Nanobody recognition of a DUF1488 domain-containing protein from Caulobacter

The site on this target poses a problem of mixed chemistry. Hydrophobic side chains from strands, loops and a helix lie among acidic and basic residues and exposed backbone. A binder has to cover the nonpolar surface without burying polar groups that then lack a partner. The binder here is a nanobody, numbered sequentially along its chain rather than by an antibody convention.

Target sequence: MPKYAFRFDVGHRKFRALGTLVFRDDAEAIAAFAALDAEGMAAELWRPDRKRVLATKLANGTTIVVDQAKP

Starting nanobody: EVQLQASGGGFVQPGGSLRLSCAASGSTFGIKMIGWFRQAPGKEREFVSAISSSRSGISYYADSVKGRFTISRDNSKNTVYLQMNSLRAEDTATYYCAPIGAWLYGDDDKYWGQGTQVTVSS

Structure prediction before any mutation:
């Protein structure tokens, strides 16, 4: 199963991660990330094996799935 | 002013089970997620599992424990549990519970408490 991380922007150019997490696929990971309460922090869903951000969360809690138009 | 107290550790054989408890005293309003963390001697503290206080109650697990550990919450008792099954020697550590903010902002010993020791050995 693929591995993921939730990376939180904690200020001062630092990120703290919850991970490594395992989900069945990207869709399950995105759903879990969208449901995440990031406590007012910006965050991103990271897939290390593909070195890609799959989704971001704004500080207000809004989740934006990243368009993968070009790898 | 919330205090989280981890308990339930002990000595078990490989393949055994333990259930840890994280009891909250004081008001838990404003705590959105509670997590379990662990630290073995000579290693950095690492994330184990977390559970959201939202209505969905979504749970998150580190890769190393998924399928073996289950986090749950009993809101009537202000307590979060970590059921640990199929324990391995590598799970030996001091286990801590804390709000996710304490982990994310790097807060020091005041939020982490003394933890509860889990020792898995033949």
């Amino acid at each position: 199963m693929p591995k993921y991380a939730f990376r939180f922007d904690v200020g001062h150019r630092k990120f703290r991660a919850l991970g490594t997490l395992v989900f069945r696929d990207d869709a399950e990971a995105i759903a879990a990330f969208a449901a995440l309460d990031a406590e007012g922090m910006a965050a991103e869903l990271w897939r290390p094996d593909r070195k890609r951000v799959l989704a971001t969360k704004l500080a207000n809690g809004t989740t934006i799935v990243v368009d993968q138009a070009k790898p | 002013e919330v205090q989280l107290q981890a308990s339930g550790g002990g000595f078990v054989q490989p393949g055994g089970s333990l259930r840890l408890s994280c009891a909250a005293s004081g008001s838990t309003f404003g705590i959105k997620m509670i997590g379990w963390f662990r630290q073995a001697p000579g290693k950095e503290r690492e994330f184990v599992s977390a559970i959201s206080s939202s209505r969905s109650g979504i749970s998150y697990y580190a890769d190393s424990v998924k399928g073996r550990f289950t986090i749950s919450r009993d809101n009537s008792k202000n307590t979060v549990y970590l059921q640990m099954n199929s324990l391995r020697a590598e799970d030996t550590a001091t286990y801590y519970c804390a709000p996710i903010g304490a982990w994310l902002y790097g807060d020091d010993d005041k939020y982490w408490g003394q933890g509860t020791q889990v020792t898995v050995s033949s």

All structures and binding outcomes below are computer predictions, not laboratory measurements.

At the start, the nanobody's framework supplies much of the contact. Its Phe47 rests on the target's Leu18 and Leu21, its Tyr60 on Phe6, Ala32 and Leu36, and its Asp63 forms a salt bridge with Lys3. Its CDR3 loop reaches the target's Phe8, Arg16, Ala17 and Met41. Each candidate carries one or more swaps in the nanobody and is compared with the parent, the best design up to that point.

1. The first candidate has proline in place of Ile100, lysine in place of Gly101 and serine in place of Gly106, all in CDR3; predicted affinity falls relative to the parent. The original residues only graze the target, Ile100 at Leu18 and Glu39, Gly101 at Glu39 and Gly106 at Arg16. The candidate cannot be placed with confidence. Adding proline and removing glycines both restrict a backbone, so the loop's shape may suffer.

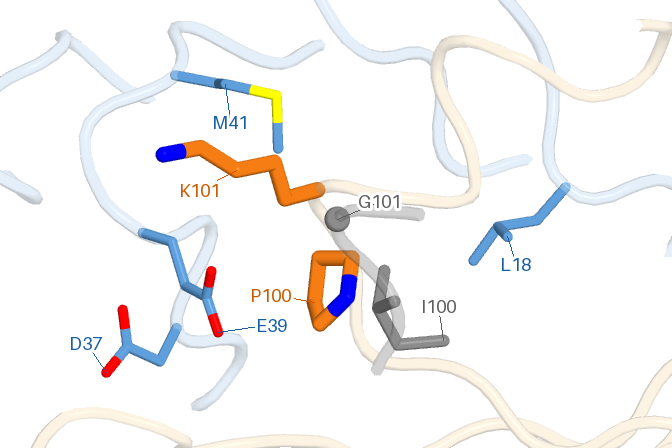
Proline in place of Ile100 and lysine in place of Gly101 near Leu18, Asp37, Glu39 and Met41, with old side chains gray, new ones orange and target residues blue. Here and below, any dashes link polar atoms that lie close in one sampled model; some don't hold up in repeat predictions, and the text doesn't count them.

2. Incorporating proline in place of Ile58, in CDR2, is expected to leave affinity about the same. Both side chains lie against Ala35 on the target's helix, a small nonpolar contact that either seems able to supply. The parent is kept.

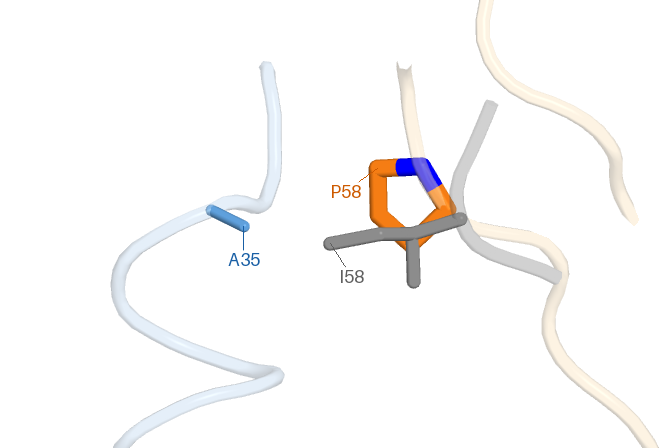
Proline in place of Ile58, beside the target's Ala35.

3. Putting arginine in place of Ile100 should make predicted binding much weaker. The isoleucine lightly touches the target's Leu18 and Glu39, so a positive charge might seem a natural partner for the glutamate. No reliable pose emerges, however, and a nearby opposite charge is evidently not enough.

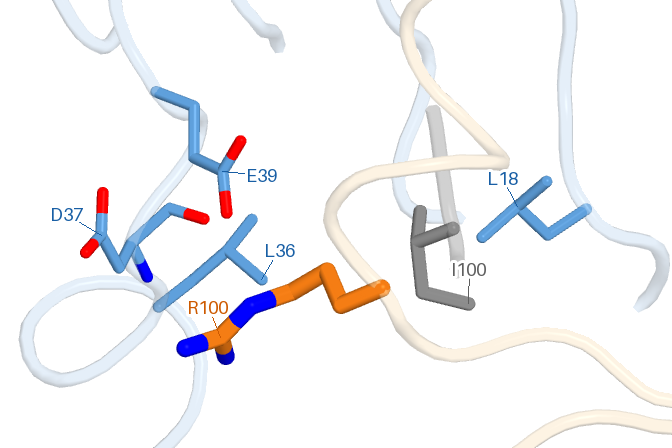
Arginine in place of Ile100, with the target's Leu18, Leu36, Asp37 and Glu39.

4. When threonine in place of Leu104, leucine in place of Tyr105 and tryptophan in place of Gly106 are set against the parent, the predicted advantage goes to the parent. There, Leu104 presses against the target's Phe8, Arg16 and Met41, and Tyr105 also covers Met41. The new arrangement is uncertain. A shorter, more polar residue at 104 may cover this patch poorly, though the three swaps cannot be separated.

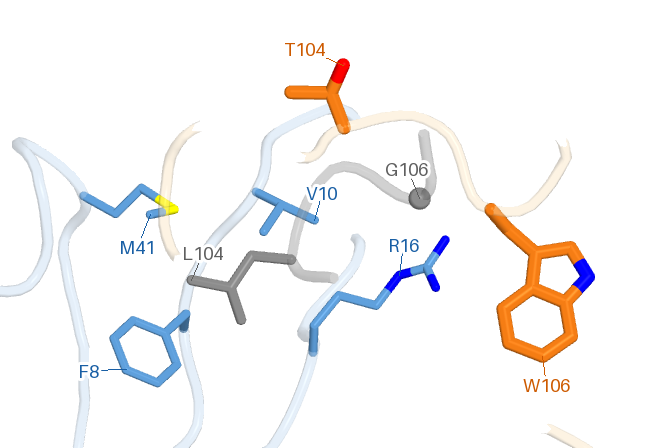
Threonine in place of Leu104 and tryptophan in place of Gly106, overlaid on the parent's pose near the target's Phe8, Val10, Arg16 and Met41.

5. For tyrosine in place of Ile100, the computed verdict is detrimental. A large ring could in principle extend the marginal contact with the target's Leu18, but the candidate finds no convincing position. The isoleucine's few contacts do not explain the loss.

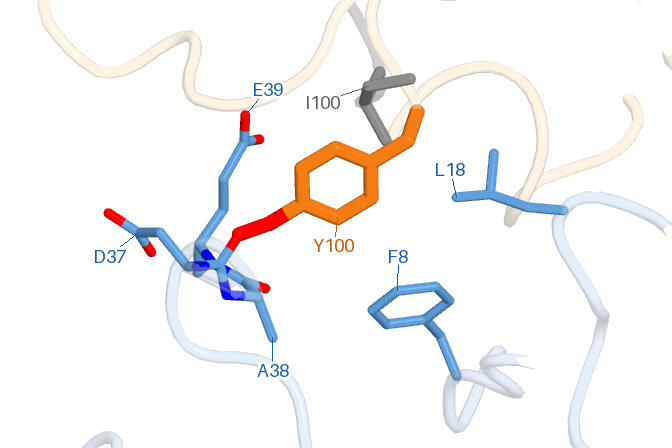
Tyrosine in place of Ile100, with the target's Phe8, Leu18, Asp37, Ala38 and Glu39.

6. Applied together, glutamate in place of Lys32, leucine in place of Ile58 and leucine in place of Gly106 are predicted to harm binding. Lys32, in CDR1, lies against the target's acidic Asp37 and Glu39, while Ile58 meets Ala35 and Gly106 skims Arg16. Repulsion from the reversed charge is a plausible cause, but the pose is unresolved and either leucine could contribute.

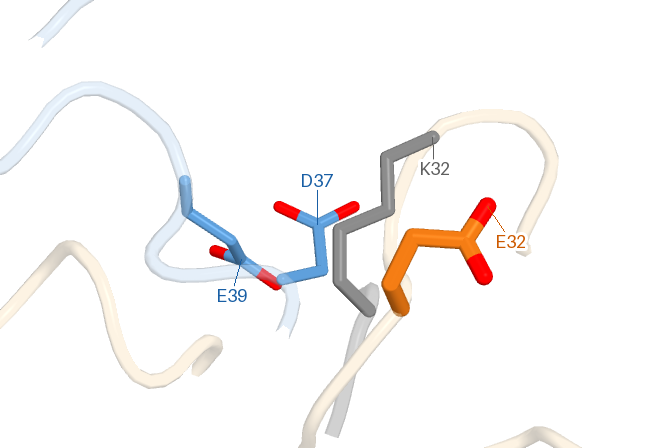
Glutamate in place of Lys32, near the target's Asp37 and Glu39.

7. This candidate has lysine in place of Ile100; modelled affinity drops sharply. As with arginine, a dependable pose is lacking, and there is no evidence of pairing with the target's Glu39. Both results suggest that a long, charged side chain is unsuited to this spot beside the target's Leu18.

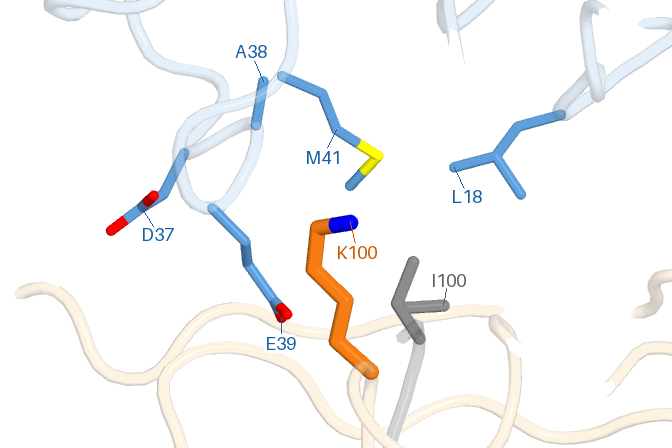
Lysine in place of Ile100, overlaid on the parent's pose near the target's Leu18, Asp37, Glu39 and Met41.

8. Introducing aspartate in place of Leu104 is expected to reduce affinity. The leucine contacts the target's Phe8, Arg16 and Met41, whereas the new contacts cannot be assigned. Although Arg16 offers a countercharge, the likely reading is that this position needs nonpolar bulk, and that a carboxylate is costly to strip of water beside phenylalanine and methionine.

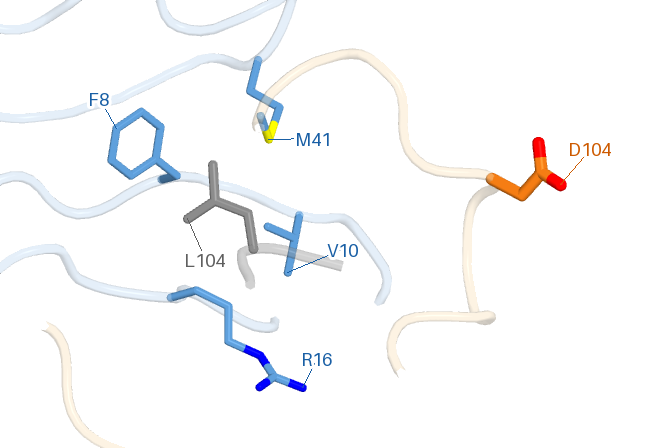
Aspartate in place of Leu104, overlaid on the parent's pose near the target's Phe8, Val10, Arg16 and Met41.

9. Giving the nanobody lysine in place of Trp103 should weaken binding, by prediction. The tryptophan donates a hydrogen bond to the backbone of the target's Ala17, and the lysine candidate has no well-defined pose. In this parent, a flexible amine may be a poor substitute for a donor held on a rigid ring.

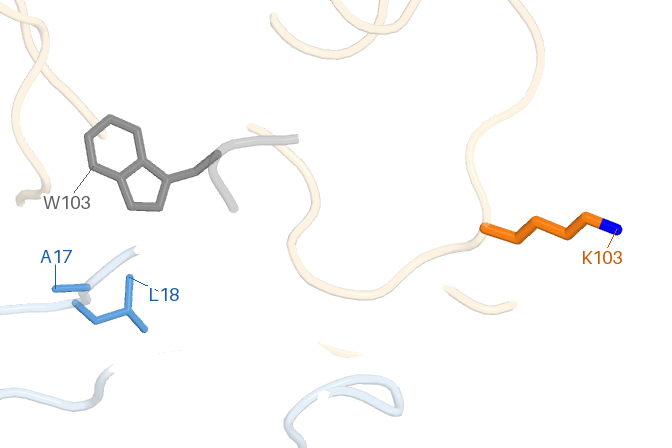
Lysine in place of Trp103, overlaid on the parent's pose near the target's Ala17 and Leu18.

10. With glutamine in place of Leu104, alanine in place of Tyr105 and tyrosine in place of Gly106, the computed comparison favors the parent. The candidate's placement is again in doubt. Both residues that cover the target's Met41 are altered, one becoming polar and the other small, and a ring at 106 apparently does not compensate.

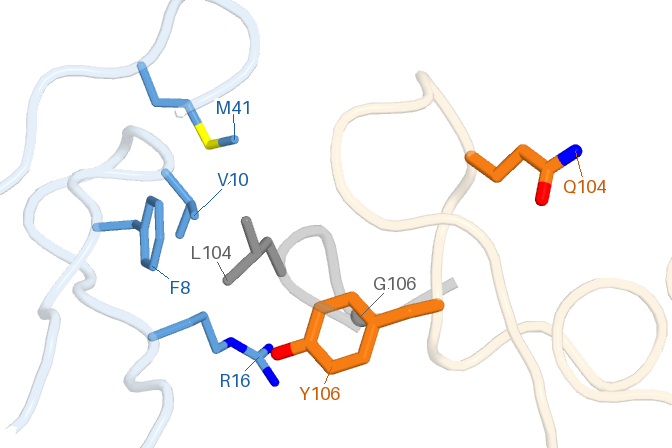
Glutamine in place of Leu104 and tyrosine in place of Gly106, overlaid on the parent's pose near the target's Phe8, Val10, Arg16 and Met41.

11. Serine in place of Ile100 is judged, in the model, to be unfavorable. The light touch on the target's Leu18 and Glu39 gives way to an uncertain pose. Since a small replacement fails as the large ones do, crowding alone cannot be the explanation. The isoleucine may help support the loop's present shape.

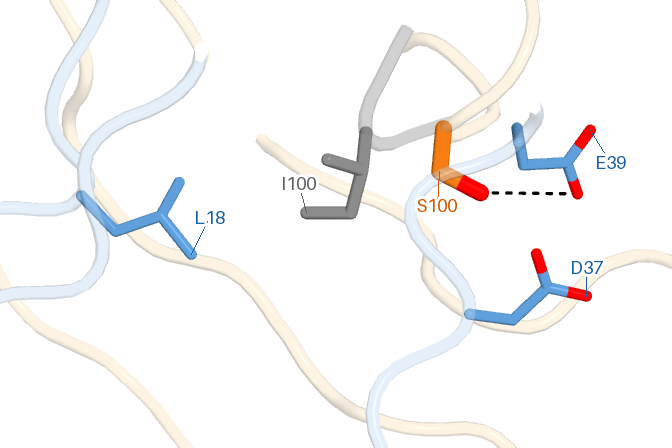
Serine in place of Ile100, with the target's Leu18, Asp37 and Glu39.

12. Applied to this nanobody, phenylalanine in place of Tyr105 is predicted to benefit binding. The tyrosine contacts the target's Met41, and the phenylalanine reaches both Met41 and Val10. The nanobody's Met33 also gains a backbone hydrogen bond to the target's Glu39. Only a hydroxyl is removed, which suggests that a wholly nonpolar ring settles more readily against these hydrophobic side chains. This candidate becomes the parent.

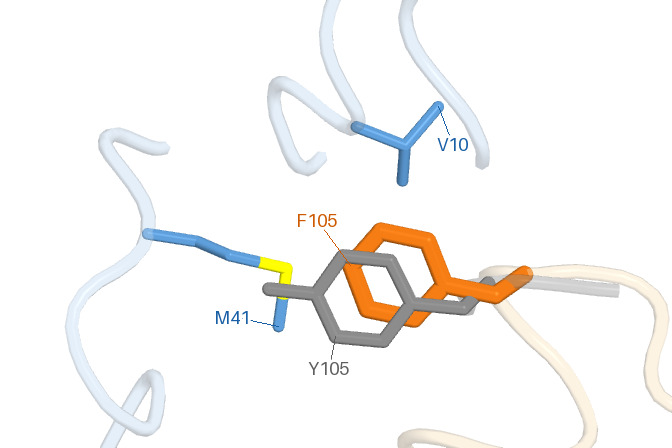
Phenylalanine in place of Tyr105, with the target's Val10 and Met41.

13. The next candidate has glycine in place of Ile100; predicted affinity is far below the parent's. In this parent the isoleucine sits against the target's Leu18, and without it no trustworthy pose is found. Glycine removes that side chain and frees the backbone, either of which could unsettle the loop as it now lies.

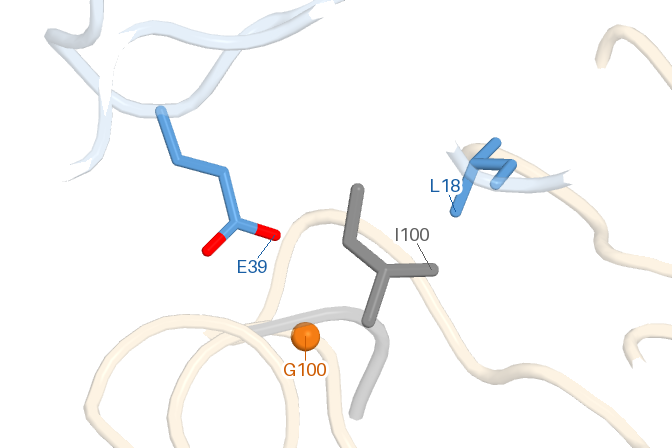
Glycine in place of Ile100, overlaid on the parent's pose near the target's Leu18 and Glu39.

14. Incorporating leucine in place of Gly101, arginine in place of Ala102 and phenylalanine in place of Leu104 is expected to boost affinity. Phe104 keeps the old leucine's contacts with the target's Phe8, Arg16 and Met41 and adds Val10 and Leu18. Leu101 leans on the target's Glu39, where glycine had no steady contact, while position 102 has no persistent partner before or after. Framework Tyr60 also picks up the target's Leu21. Broader nonpolar coverage is a reasonable explanation, though no swap is tested alone. All three pass into the new parent.

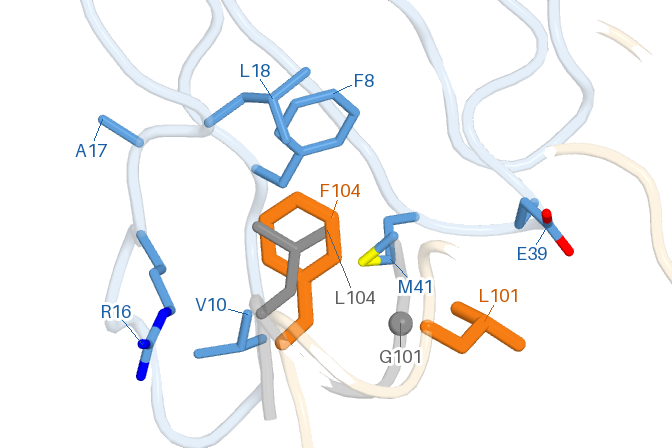
Phenylalanine in place of Leu104 and leucine in place of Gly101, with the target's Phe8, Val10, Arg16, Leu18, Glu39 and Met41.

15. Adding glutamate in place of Gly30, histidine in place of Phe104 and tyrosine in place of Phe105 should make modelled binding far weaker. Gly30, in CDR1, has no lasting target contact, but the two phenylalanines between them cover the target's Phe8, Val10, Arg16, Leu18 and Met41. The candidate yields no firm pose. Both replacement rings are more polar, so aromatic character alone seems insufficient, although the glutamate may share responsibility.

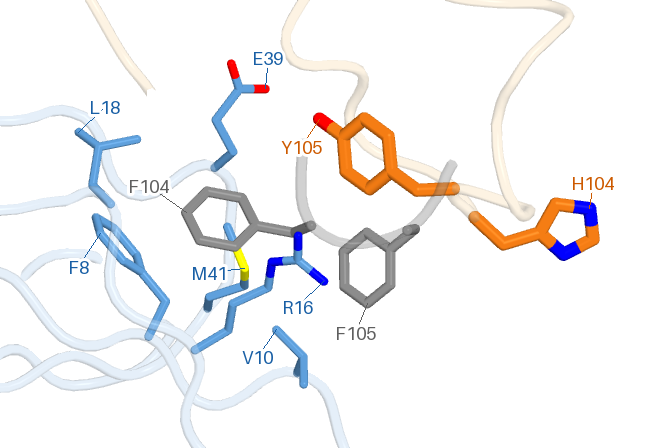
Histidine in place of Phe104 and tyrosine in place of Phe105, overlaid on the parent's pose near the target's Phe8, Val10, Arg16, Leu18 and Met41.

16. When serine in place of Gly30, glycine in place of Ile100 and lysine in place of Trp103 are set against the parent, the predicted advantage goes to the candidate. The nanobody shifts on the target. Ile100 had rested on the target's Leu18 and Glu39, whereas Gly100 only brushes Glu39. Trp103 had contacted Arg16 and hydrogen-bonded to both Arg16 and Ala17, whereas Lys103, like either residue at 30, has no stable partner.

Elsewhere, the nanobody's Leu101 and Arg102 gain backbone hydrogen bonds to the target's Glu39, and Phe47 gains contact with Leu21. In exchange, its Lys32 and Met33 let go of Glu39, and its Lys66 loses a hydrogen bond to the backbone of the target's Val22. Gly100 and Lys103 each fared worse alone in earlier parents, so their value appears to depend on context, perhaps by letting the altered loop lie differently. All three swaps are carried forward.

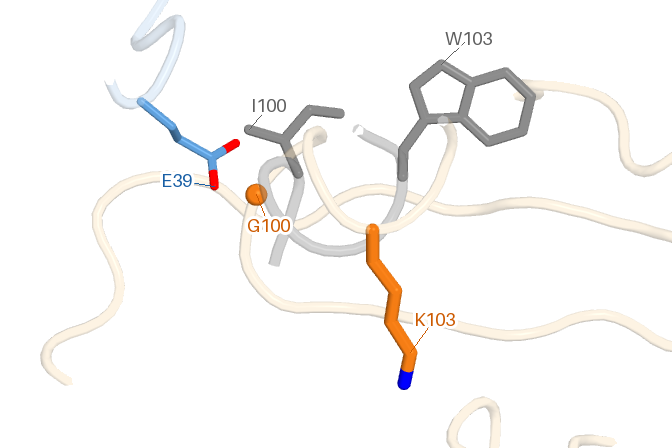
Lysine in place of Trp103 and glycine in place of Ile100 near the target's Glu39, with the previous binder overlaid on the new pose.

17. For arginine in place of Lys32, leucine in place of Phe104 and leucine in place of Phe105, the computed verdict is strongly detrimental. In the shifted parent, Phe105 spans the target's Phe8, Val10, Arg16, Ala17, Leu18 and Met41, while Phe104 rests on Leu18. Leu105 retains most of this and adds a backbone hydrogen bond to Arg16, but loses Val10, and Leu104 scarcely reaches Leu18. Arg32 lacks the lysine's faint contact with the target's Asp37. The nanobody's Leu101 gains the target's Phe8, Ala38 and Glu39, but Tyr60 loses both its packing and its hydrogen bond with Leu36. The smaller side chains may fill the patch less well and disturb the framework's seating, although no single cause is isolated.

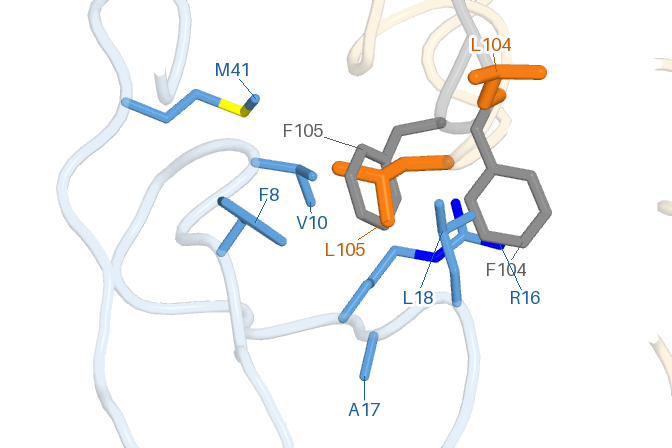
Leucine in place of both Phe104 and Phe105, with the target's Phe8, Val10, Arg16, Ala17, Leu18 and Met41.

The best design overall is candidate 16, which differs from the start by Ser30, Gly100, Leu101, Arg102, Lys103, Phe104 and Phe105. It is predicted to bind far better than the starting nanobody, with moderate confidence in the modelled interface.

Final nanobody: EVQLQASGGGFVQPGGSLRLSCAASGSTFSIKMIGWFRQAPGKEREFVSAISSSRSGISYYADSVKGRFTISRDNSKNTVYLQMNSLRAEDTATYYCAPGLRKFFGDDDKYWGQGTQVTVSS

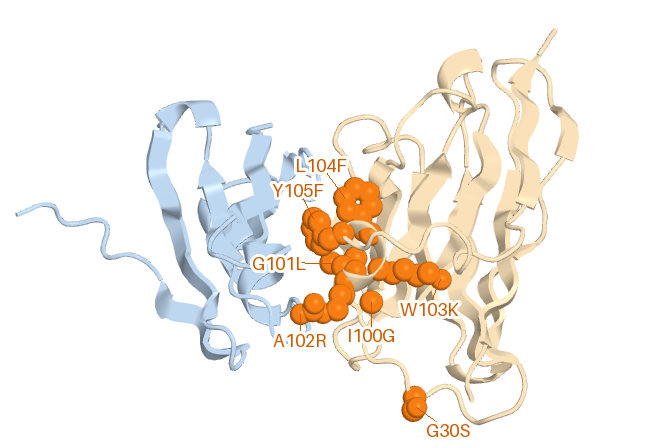
The whole final complex, with the target pale blue, the binder pale orange and side chains that differ from the start as orange spheres.

The predictions favor broad, nonpolar rings at nanobody positions 104 and 105, over the target patch formed by Phe8, Val10, Leu18 and Met41. Phenylalanine at 105 has the most direct support, from a single swap. At the target's Glu39, they favor backbone hydrogen bonding with Leu101 and Arg102, whose side chains also meet the target's Leu36 and Met41, respectively.

The framework carries the rest of the interface, with aromatic Phe47 on the target's Leu18 and Leu21, Tyr60 on Phe6, Leu21, Ala32 and Leu36, and acidic Asp63 paired with Lys3. These positions are never varied, so their importance is inferred from contacts. Position 58 accepts either isoleucine or proline in the starting design.

The predictions argue against polar or charged side chains at 104, a hydroxyl on the ring at 105 and basic residues at 100. They also disfavor the candidates that shrink both phenylalanines or make position 32 acidic, though other swaps accompany those. Glycine at 100 and lysine at 103 are favored only together, alongside Ser30 and the remodelled CDR3, and should not be transferred singly.